Engineer: This nanobody covers a helix, a strand and an adjoining loop on an NYN domain-containing protein from Suessiales.

The target is: MAKRCTLLMDSDVHGPPSWPVALEVVRSEGSLVSASIFIAEGTGFTMDTDWGKRLQELGIEPKVVPAKEASIELCAEAMRLVMEEDVNVVCLAVKEDDFATLSQKLRTAGNTAGKQFSILEIGSLGDS

The starting nanobody is: QVQLVESGGGSVQPGGSLRLSCVVSGYTFSMSYMGWFRQVPGKGLEWVSGIFRIGSIKYYADSVKGRFTISQDNAKNTVYLQMNSLKPEDTAMYYCAALLYAIAGGIYQPYWGKGTQVTVSS

Structure prediction before any mutation:
Amino acid sequence: MAKRCTLLMDSDVHGPPSWPVALEVVRSEGSLVSASIFIAEGTGFTMDTDWGKRLQELGIEPKVVPAKEASIELCAEAMRLVMEEDVNVVCLAVKEDDFATLSQKLRTAGNTAGKQFSILEIGSLGDS
Amino acid sequence: QVQLVESGGGSVQPGGSLRLSCVVSGYTFSMSYMGWFRQVPGKGLEWVSGIFRIGSIKYYADSVKGRFTISQDNAKNTVYLQMNSLKPEDTAMYYCAALLYAIAGGIYQPYWGKGTQVTVSS
């Protein structure tokens, strides 16, 4: 079965130095279907900022979300990709403490939907 | 246990060359990703180049493309960065970094070296 991968990043722990590395890790797993980064409202982010220009250059879609809603929005996007885009590998670049909770939520949602997919964690190389 | 040790830094004139090495020790799994990052004091960290052990796929930042070459010697658990046509703007502390795959956890775990200084000036 061909691996169709998505990369979902939390901007709190994955800054610009880690973005190219995360993309290449995902590309080593299979075909990259999409890459997204979840950015909290109120951070000053726009597409004209250094972040916006770098994200566009790398092909990473920014998703600006309300504070404290990044986990919910990330899970929703992951399941949309699994259901609508035939993604079968979900790569999470998130806080270490959040990974267990997010992966459990995604496995539960996948079981309910009758979908099989792998979940991989990518550690940060660019935001200490 | 896992340690990354850089070497090969130094001072050179513009147009000169240096070869950096990074040796990984204390690691029993296949190395997944090795890369080089650099930092100028007071500025943010910048990704420079990386290599994936599987397939030997090599990646470069636009600012170094055509001038730097990354390579590996898997028998020695070593990654190299050959830096040619060096410019003053290449002056930085260069760090080796790795994402090592832990099969049991499905995780690419990050590790960092201590850095080696590269100075390009007349």
């Amino acid at each position: 079965m061909a691996k169709r991968c998505t990369l979902l990043m939390d901007s709190d722990v994955h800054g610009p130095p880690s973005w190219p590395v995360a993309l290449e890790v995902v590309r080593s797993e299979g075909s990259l279907v999409s890459a997204s980064i979840f950015i909290a409202e109120g951070t000053g982010f726009t597409m004209d900022t250094d972040w916006g220009k770098r994200l566009q250059e790398l092909g990473i879609e920014p998703k600006v979300v309300p504070a404290k809603e990044a986990s919910i929005e990330l899970c929703a996007e992951a399941m949309r990709l699994v259901m609508e885009e035939d993604v079968n590998v979900v790569c999470l670049a998130v806080k270490e403490d959040d990974f267990a909770t997010l992966s459990q939520k995604l496995r539960t949602a996948g079981n309910t939907a009758g979908k099989q997919f792998s979940i991989l964690e990518i550690g940060s190389l660019g935001d200490s | 246990q896992v340690q990354l040790v850089e070497s090969g830094g130094g001072s050179v004139q513009p147009g000169g060359s240096l070869r950096l090495s990074c040796v990984v020790s204390g690691y029993t799994f296949s190395m997944s990703y090795m890369g080089w990052f650099r930092q100028v004091p007071g500025k943010g960290l910048e990704w420079v180049s990386g290599i994936f052990r599987i397939g030997s796929i090599k990646y470069y930042a636009d600012s170094v493309k055509g001038r730097f070459t990354i390579s590996q010697d898997n028998a020695k658990n070593t990654v190299y960065l050959q830096m040619n046509s060096l410019k003053p703007e290449d002056t930085a502390m260069y760090y080796c970094a790795a994402l090592l795959y832990a099969i049991a956890g499905g995780i690419y775990q990050p590790y960092w070296g201590k850095g080696t200084q590269v100075t390009v000036s007349s």

Analyst: Every structure and outcome here is a computational prediction, not a measurement. Numbering runs sequentially along each chain, without an antibody scheme.

Engineer: The binder's F52, in CDR2, rests against target S28. What does F52I do to complex formation?

Analyst: Complex formation is predicted to be favoured, and this becomes the current lead. I52 touches target E24 and V25 as well as S28, and binder Y33 gains target V25. The smaller side chain may fit the helix more closely.

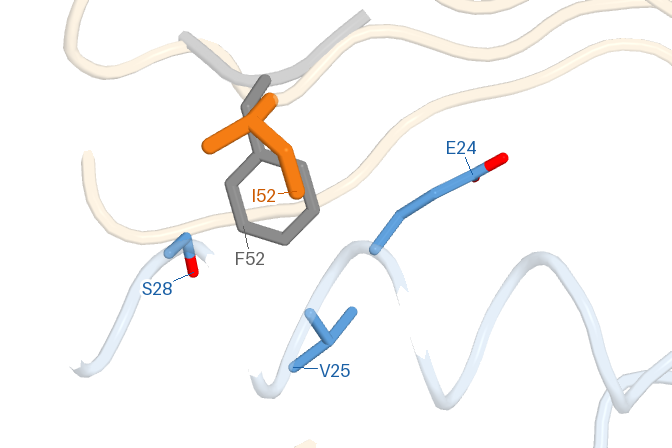
F52I beside target E24, V25 and S28, with the old side chain gray, the new one orange and target residues blue. The close-ups each come from a single predicted structure, whose polar contacts are dashed; the description keeps to bonds found in a majority of the models.

Engineer: Binder G106, in CDR3, shares a backbone hydrogen bond with target E121. Does G106R gain or lose affinity?

Analyst: It is predicted to lose a great deal, and no reliable bound arrangement emerges. A long side chain may be awkward beside the paired backbones.

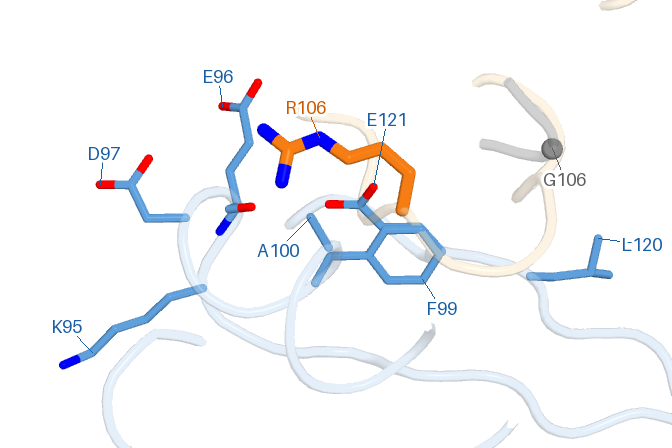
G106R overlaid on the earlier pose, near target E96, D97, L120 and E121.

Engineer: Imagine the current lead with only S32F, at a CDR1 position lacking steady target contact. How does affinity compare?

Analyst: Predicted affinity is much lower, with no dependable placement. Lost contacts don't explain it; perhaps the ring disturbs CDR1.

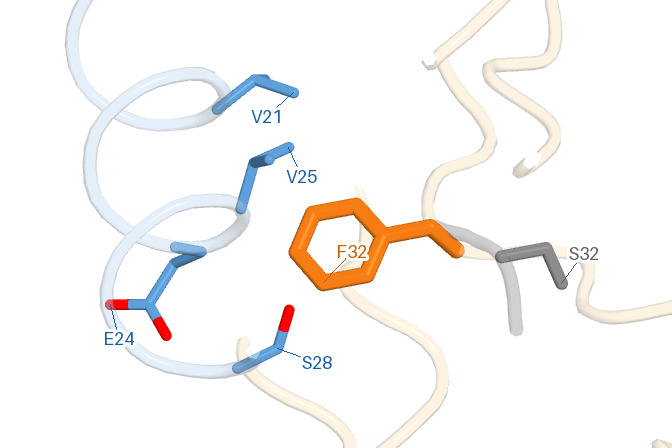
S32F with target V21, E24, V25 and S28.

Engineer: Binder Y108, in CDR3, touches target V25 and I122, hydrogen-bonds to E29, and pairs backbones with E121 and G123. Does Y108K leave affinity intact?

Analyst: No, predicted affinity drops sharply, and the binder's position becomes uncertain. Lysine could complement target E29 in charge, but probably cannot replace a ring bridging helix and strand.

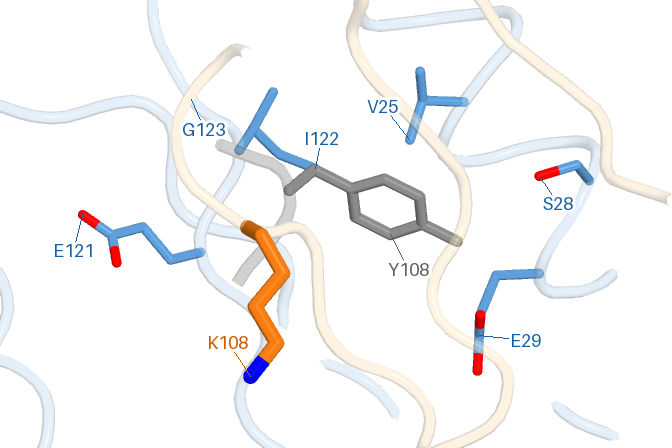
Y108K with target V25, E29, E121, I122 and G123.

Engineer: Binder Y33, in CDR1, lies against target V21, V25 and L125. Does Y33I make a weaker binder?

Analyst: Yes, far weaker in the prediction, with no settled pose. Isoleucine is hydrophobic too, but presumably lacks the ring's reach across this patch.

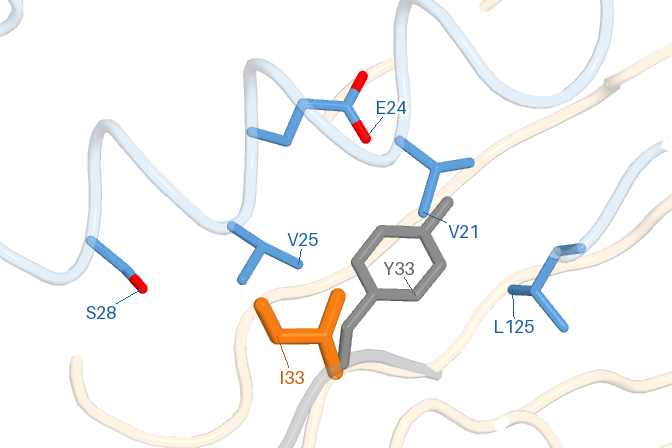
Y33I overlaid on the earlier pose, near target V21, V25 and L125.

Engineer: Binder Y111, in CDR3, only grazes target L125. How does Y111E affect complex formation?

Analyst: It is predicted to be strongly disfavoured, without a convincing bound structure. So faint a contact doesn't explain that; the tyrosine may support CDR3's shape.

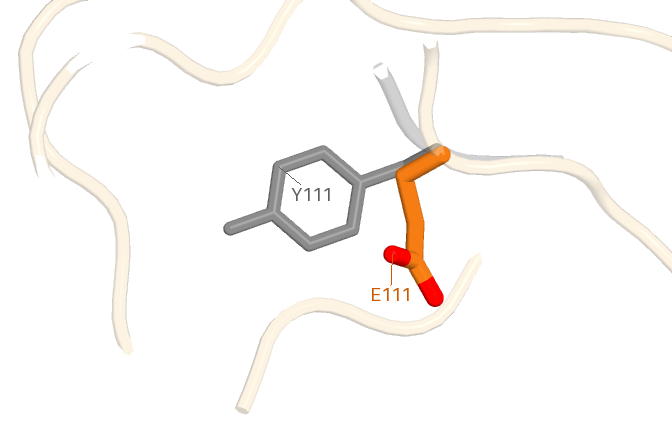
Y111E overlaid on the earlier pose, with no target residue close enough to draw.

Engineer: In CDR1, binder M31 brushes target E29, while Y33 covers target V21, V25 and L125. Does M31N+Y33W gain or lose affinity?

Analyst: It gains substantially in predicted affinity and becomes the current lead, retaining F52I. N31 hydrogen-bonds to target S28. W33 keeps the tyrosine's contacts and adds a hydrogen bond to target E24. Binder W47 gains target V21 and binder Y108 leans on target E29, though binder I52 loses target E24 and V25. Adding polar bonds while preserving hydrophobic cover plausibly helps, but neither mutation can take the credit alone.

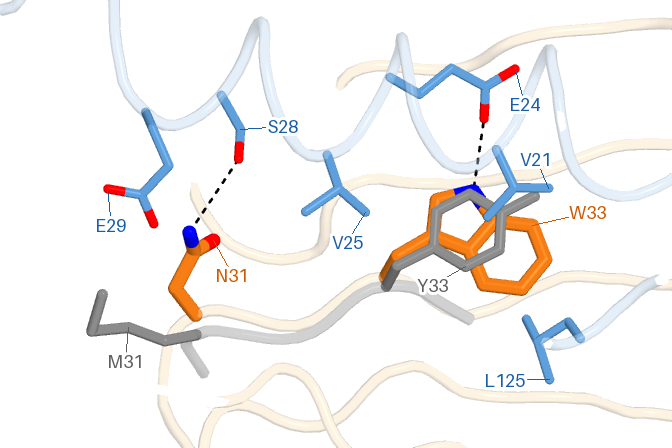
M31N+Y33W with target V21, E24, V25, S28, E29 and L125.

Engineer: Binder L99, in CDR3, sits against target G123 and L125. With L99R as the only difference, how does affinity compare?

Analyst: It is predicted to be far lower than the current lead's, with no trustworthy placement. Burying a charge beside the target's leucine is probably costly.

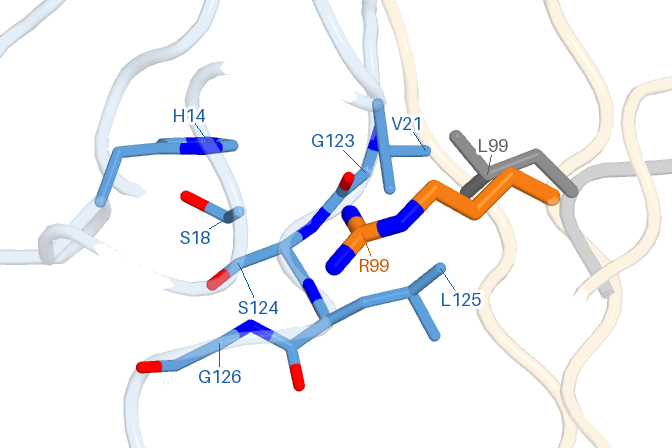
L99R overlaid on the earlier pose, near target V21, G123 and L125.

Engineer: Does L99F, replacing that same contact with target G123 and L125, leave affinity intact?

Analyst: No, computed affinity falls steeply, and the pose is again uncertain. Phenylalanine is nonpolar, so size and shape seem to matter here too.

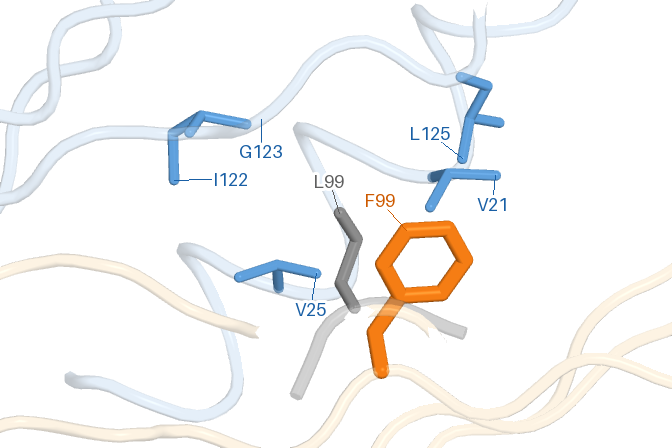
L99F with target V21, V25, I122, G123 and L125.

Engineer: In CDR3, binder A97 touches target L125, and G106 bonds to the backbone of target E121. Does A97V+G106K weaken binding?

Analyst: Yes, this candidate is predicted to be much weaker. Both contacts survive, and binder W112 gains a hydrogen bond to the backbone of target L125. However, binder W33, L99 and Y108 lose target L125, G123 and I122, respectively. Added bulk may loosen the surrounding fit, though either mutation could be responsible.

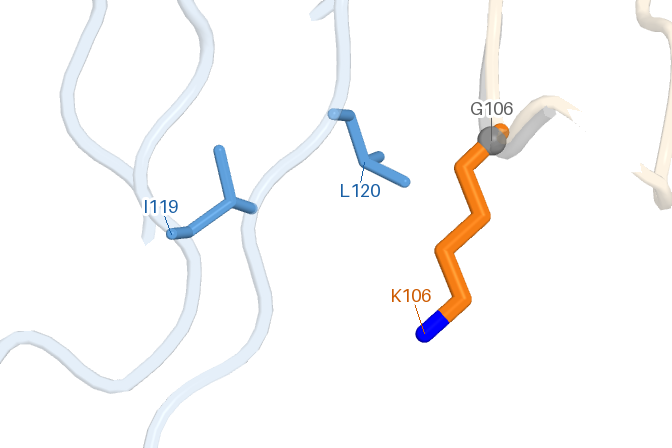
G106K with target I119 and L120.

Engineer: Binder L99 meets target G123 and L125, while Y108 links target V25 and E29 to the strand. What does L99I+Y108M do to complex formation?

Analyst: It is predicted to be heavily disfavoured, with no clear docking arrangement. Methionine lacks tyrosine's ring and hydroxyl, and isoleucine branches closer to the backbone than leucine. Either could spoil the fit.

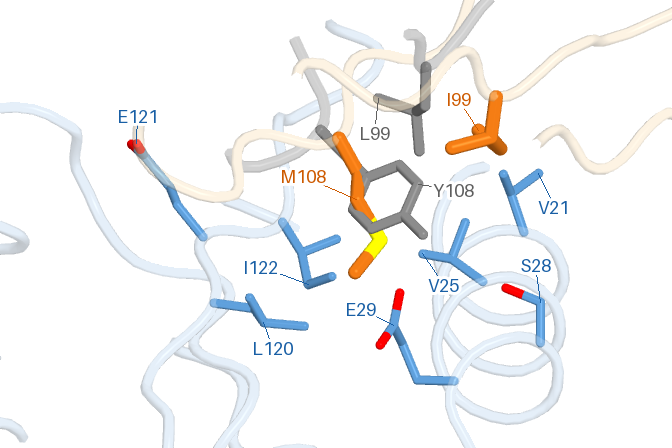
L99I+Y108M with target V21, V25, E29, E121 and I122.

Engineer: Does L99H, replacing the leucine beside target G123 and L125, gain or lose affinity?

Analyst: It loses much of its predicted affinity, and the binder cannot be placed reliably. A flat, polar ring probably suits this space poorly.

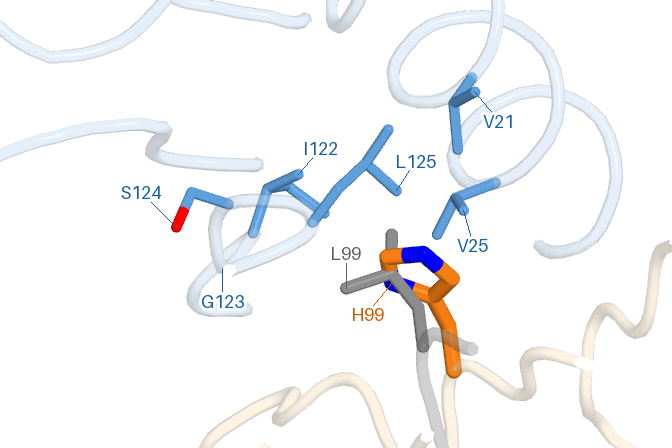
L99H with target V21, V25, G123 and L125.

Engineer: Binder G50, in CDR2, scarcely reaches target E24, and I107, in CDR3, rests on target E121. How would G50N+I107Y compare with the current lead?

Analyst: Expected affinity is far lower. N50 hydrogen-bonds to target E24, which binder W33 and I52 now also press against, and Y107 keeps target E121. But binder F37 loses target P17, and binder W47 loses target P20 and V21. Those framework losses may outweigh the new bond; the two mutations' effects aren't separable.

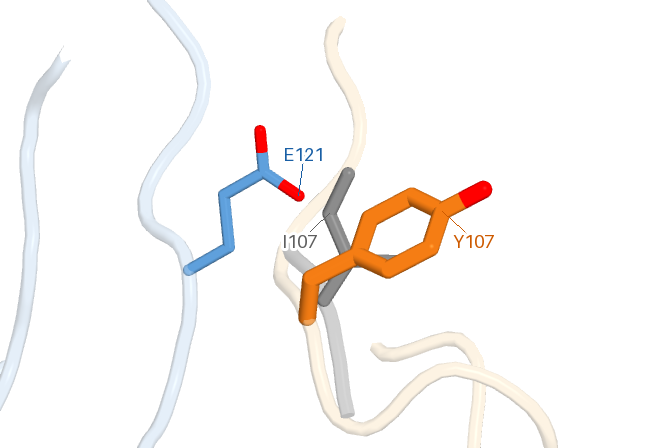
I107Y with target E121.

Engineer: Binder L99 contacts the target's loop, and Y108 its helix and strand. Does L99Y+Y108R leave affinity intact?

Analyst: No, modelled affinity drops greatly, leaving no credible pose. That echoes the other rings at binder position 99 and the positive charge at 108, so both may contribute.

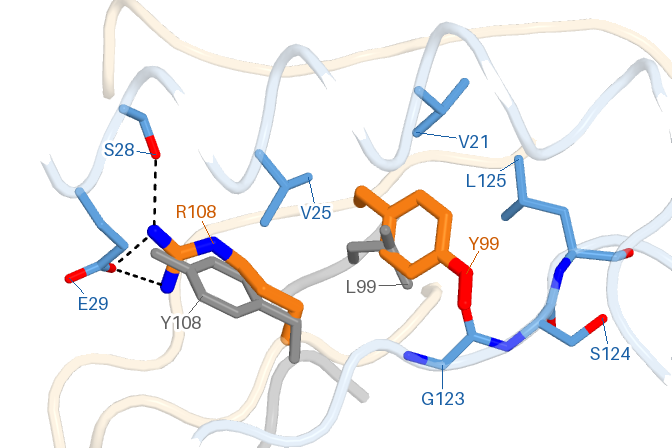
L99Y+Y108R with target V21, V25, E29, G123 and L125.

Engineer: Binder N31 hydrogen-bonds to target S28. Does N31V make a weaker binder?

Analyst: Yes, it is predicted to be weaker. V31 makes no lasting target contact, and binder L99 loses target G123, although binder I52 regains target E24. Valine's side chain cannot hydrogen-bond, which suggests that asparagine's bond is useful.

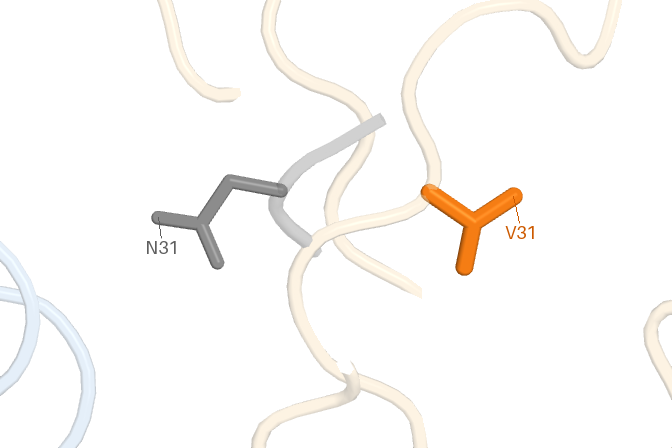
N31V with the old binder overlaid on the new pose and no target residue close enough to draw.

Engineer: Which candidate comes out best overall?

Analyst: M31N+Y33W+F52I, predicted to bind far better than the start, with a confidently modelled interface. Its sequence is: QVQLVESGGGSVQPGGSLRLSCVVSGYTFSNSWMGWFRQVPGKGLEWVSGIIRIGSIKYYADSVKGRFTISQDNAKNTVYLQMNSLKPEDTAMYYCAALLYAIAGGIYQPYWGKGTQVTVSS

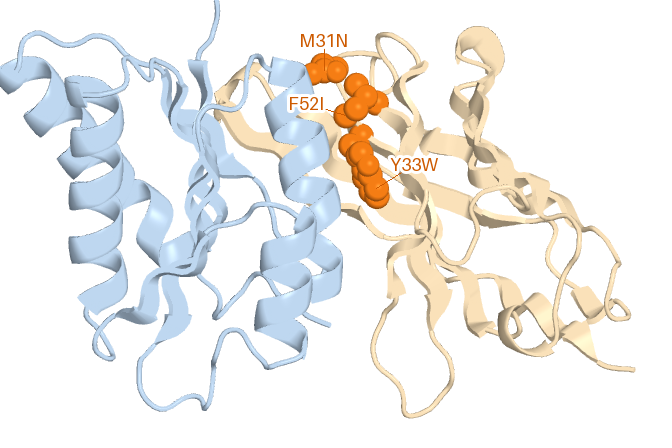
The final complex, target pale blue and binder pale orange, with M31N, Y33W and F52I as orange spheres.

Engineer: What does this target want from a binder?

Analyst: The predictions favour hydrophobic cover over target V21, V25 and L125, bordered by hydrogen bonds. On the binder, that means a large aromatic at 33, with tryptophan also bonding to target E24, plus polar asparagine at 31 and compact isoleucine at 52, both meeting target S28. Leucine at 99 fits the target's loop, tyrosine at 108 bridges helix and strand, and glycine at 106 pairs with the strand's backbone. Framework F37, W47 and W112 complete the cover.

The predictions argue against charges or rings at 99, positive residues at 106 or 108, a small aliphatic at 33, and trading framework packing for a polar bond. They also favour keeping binder S32 and Y111, despite their having little direct contact.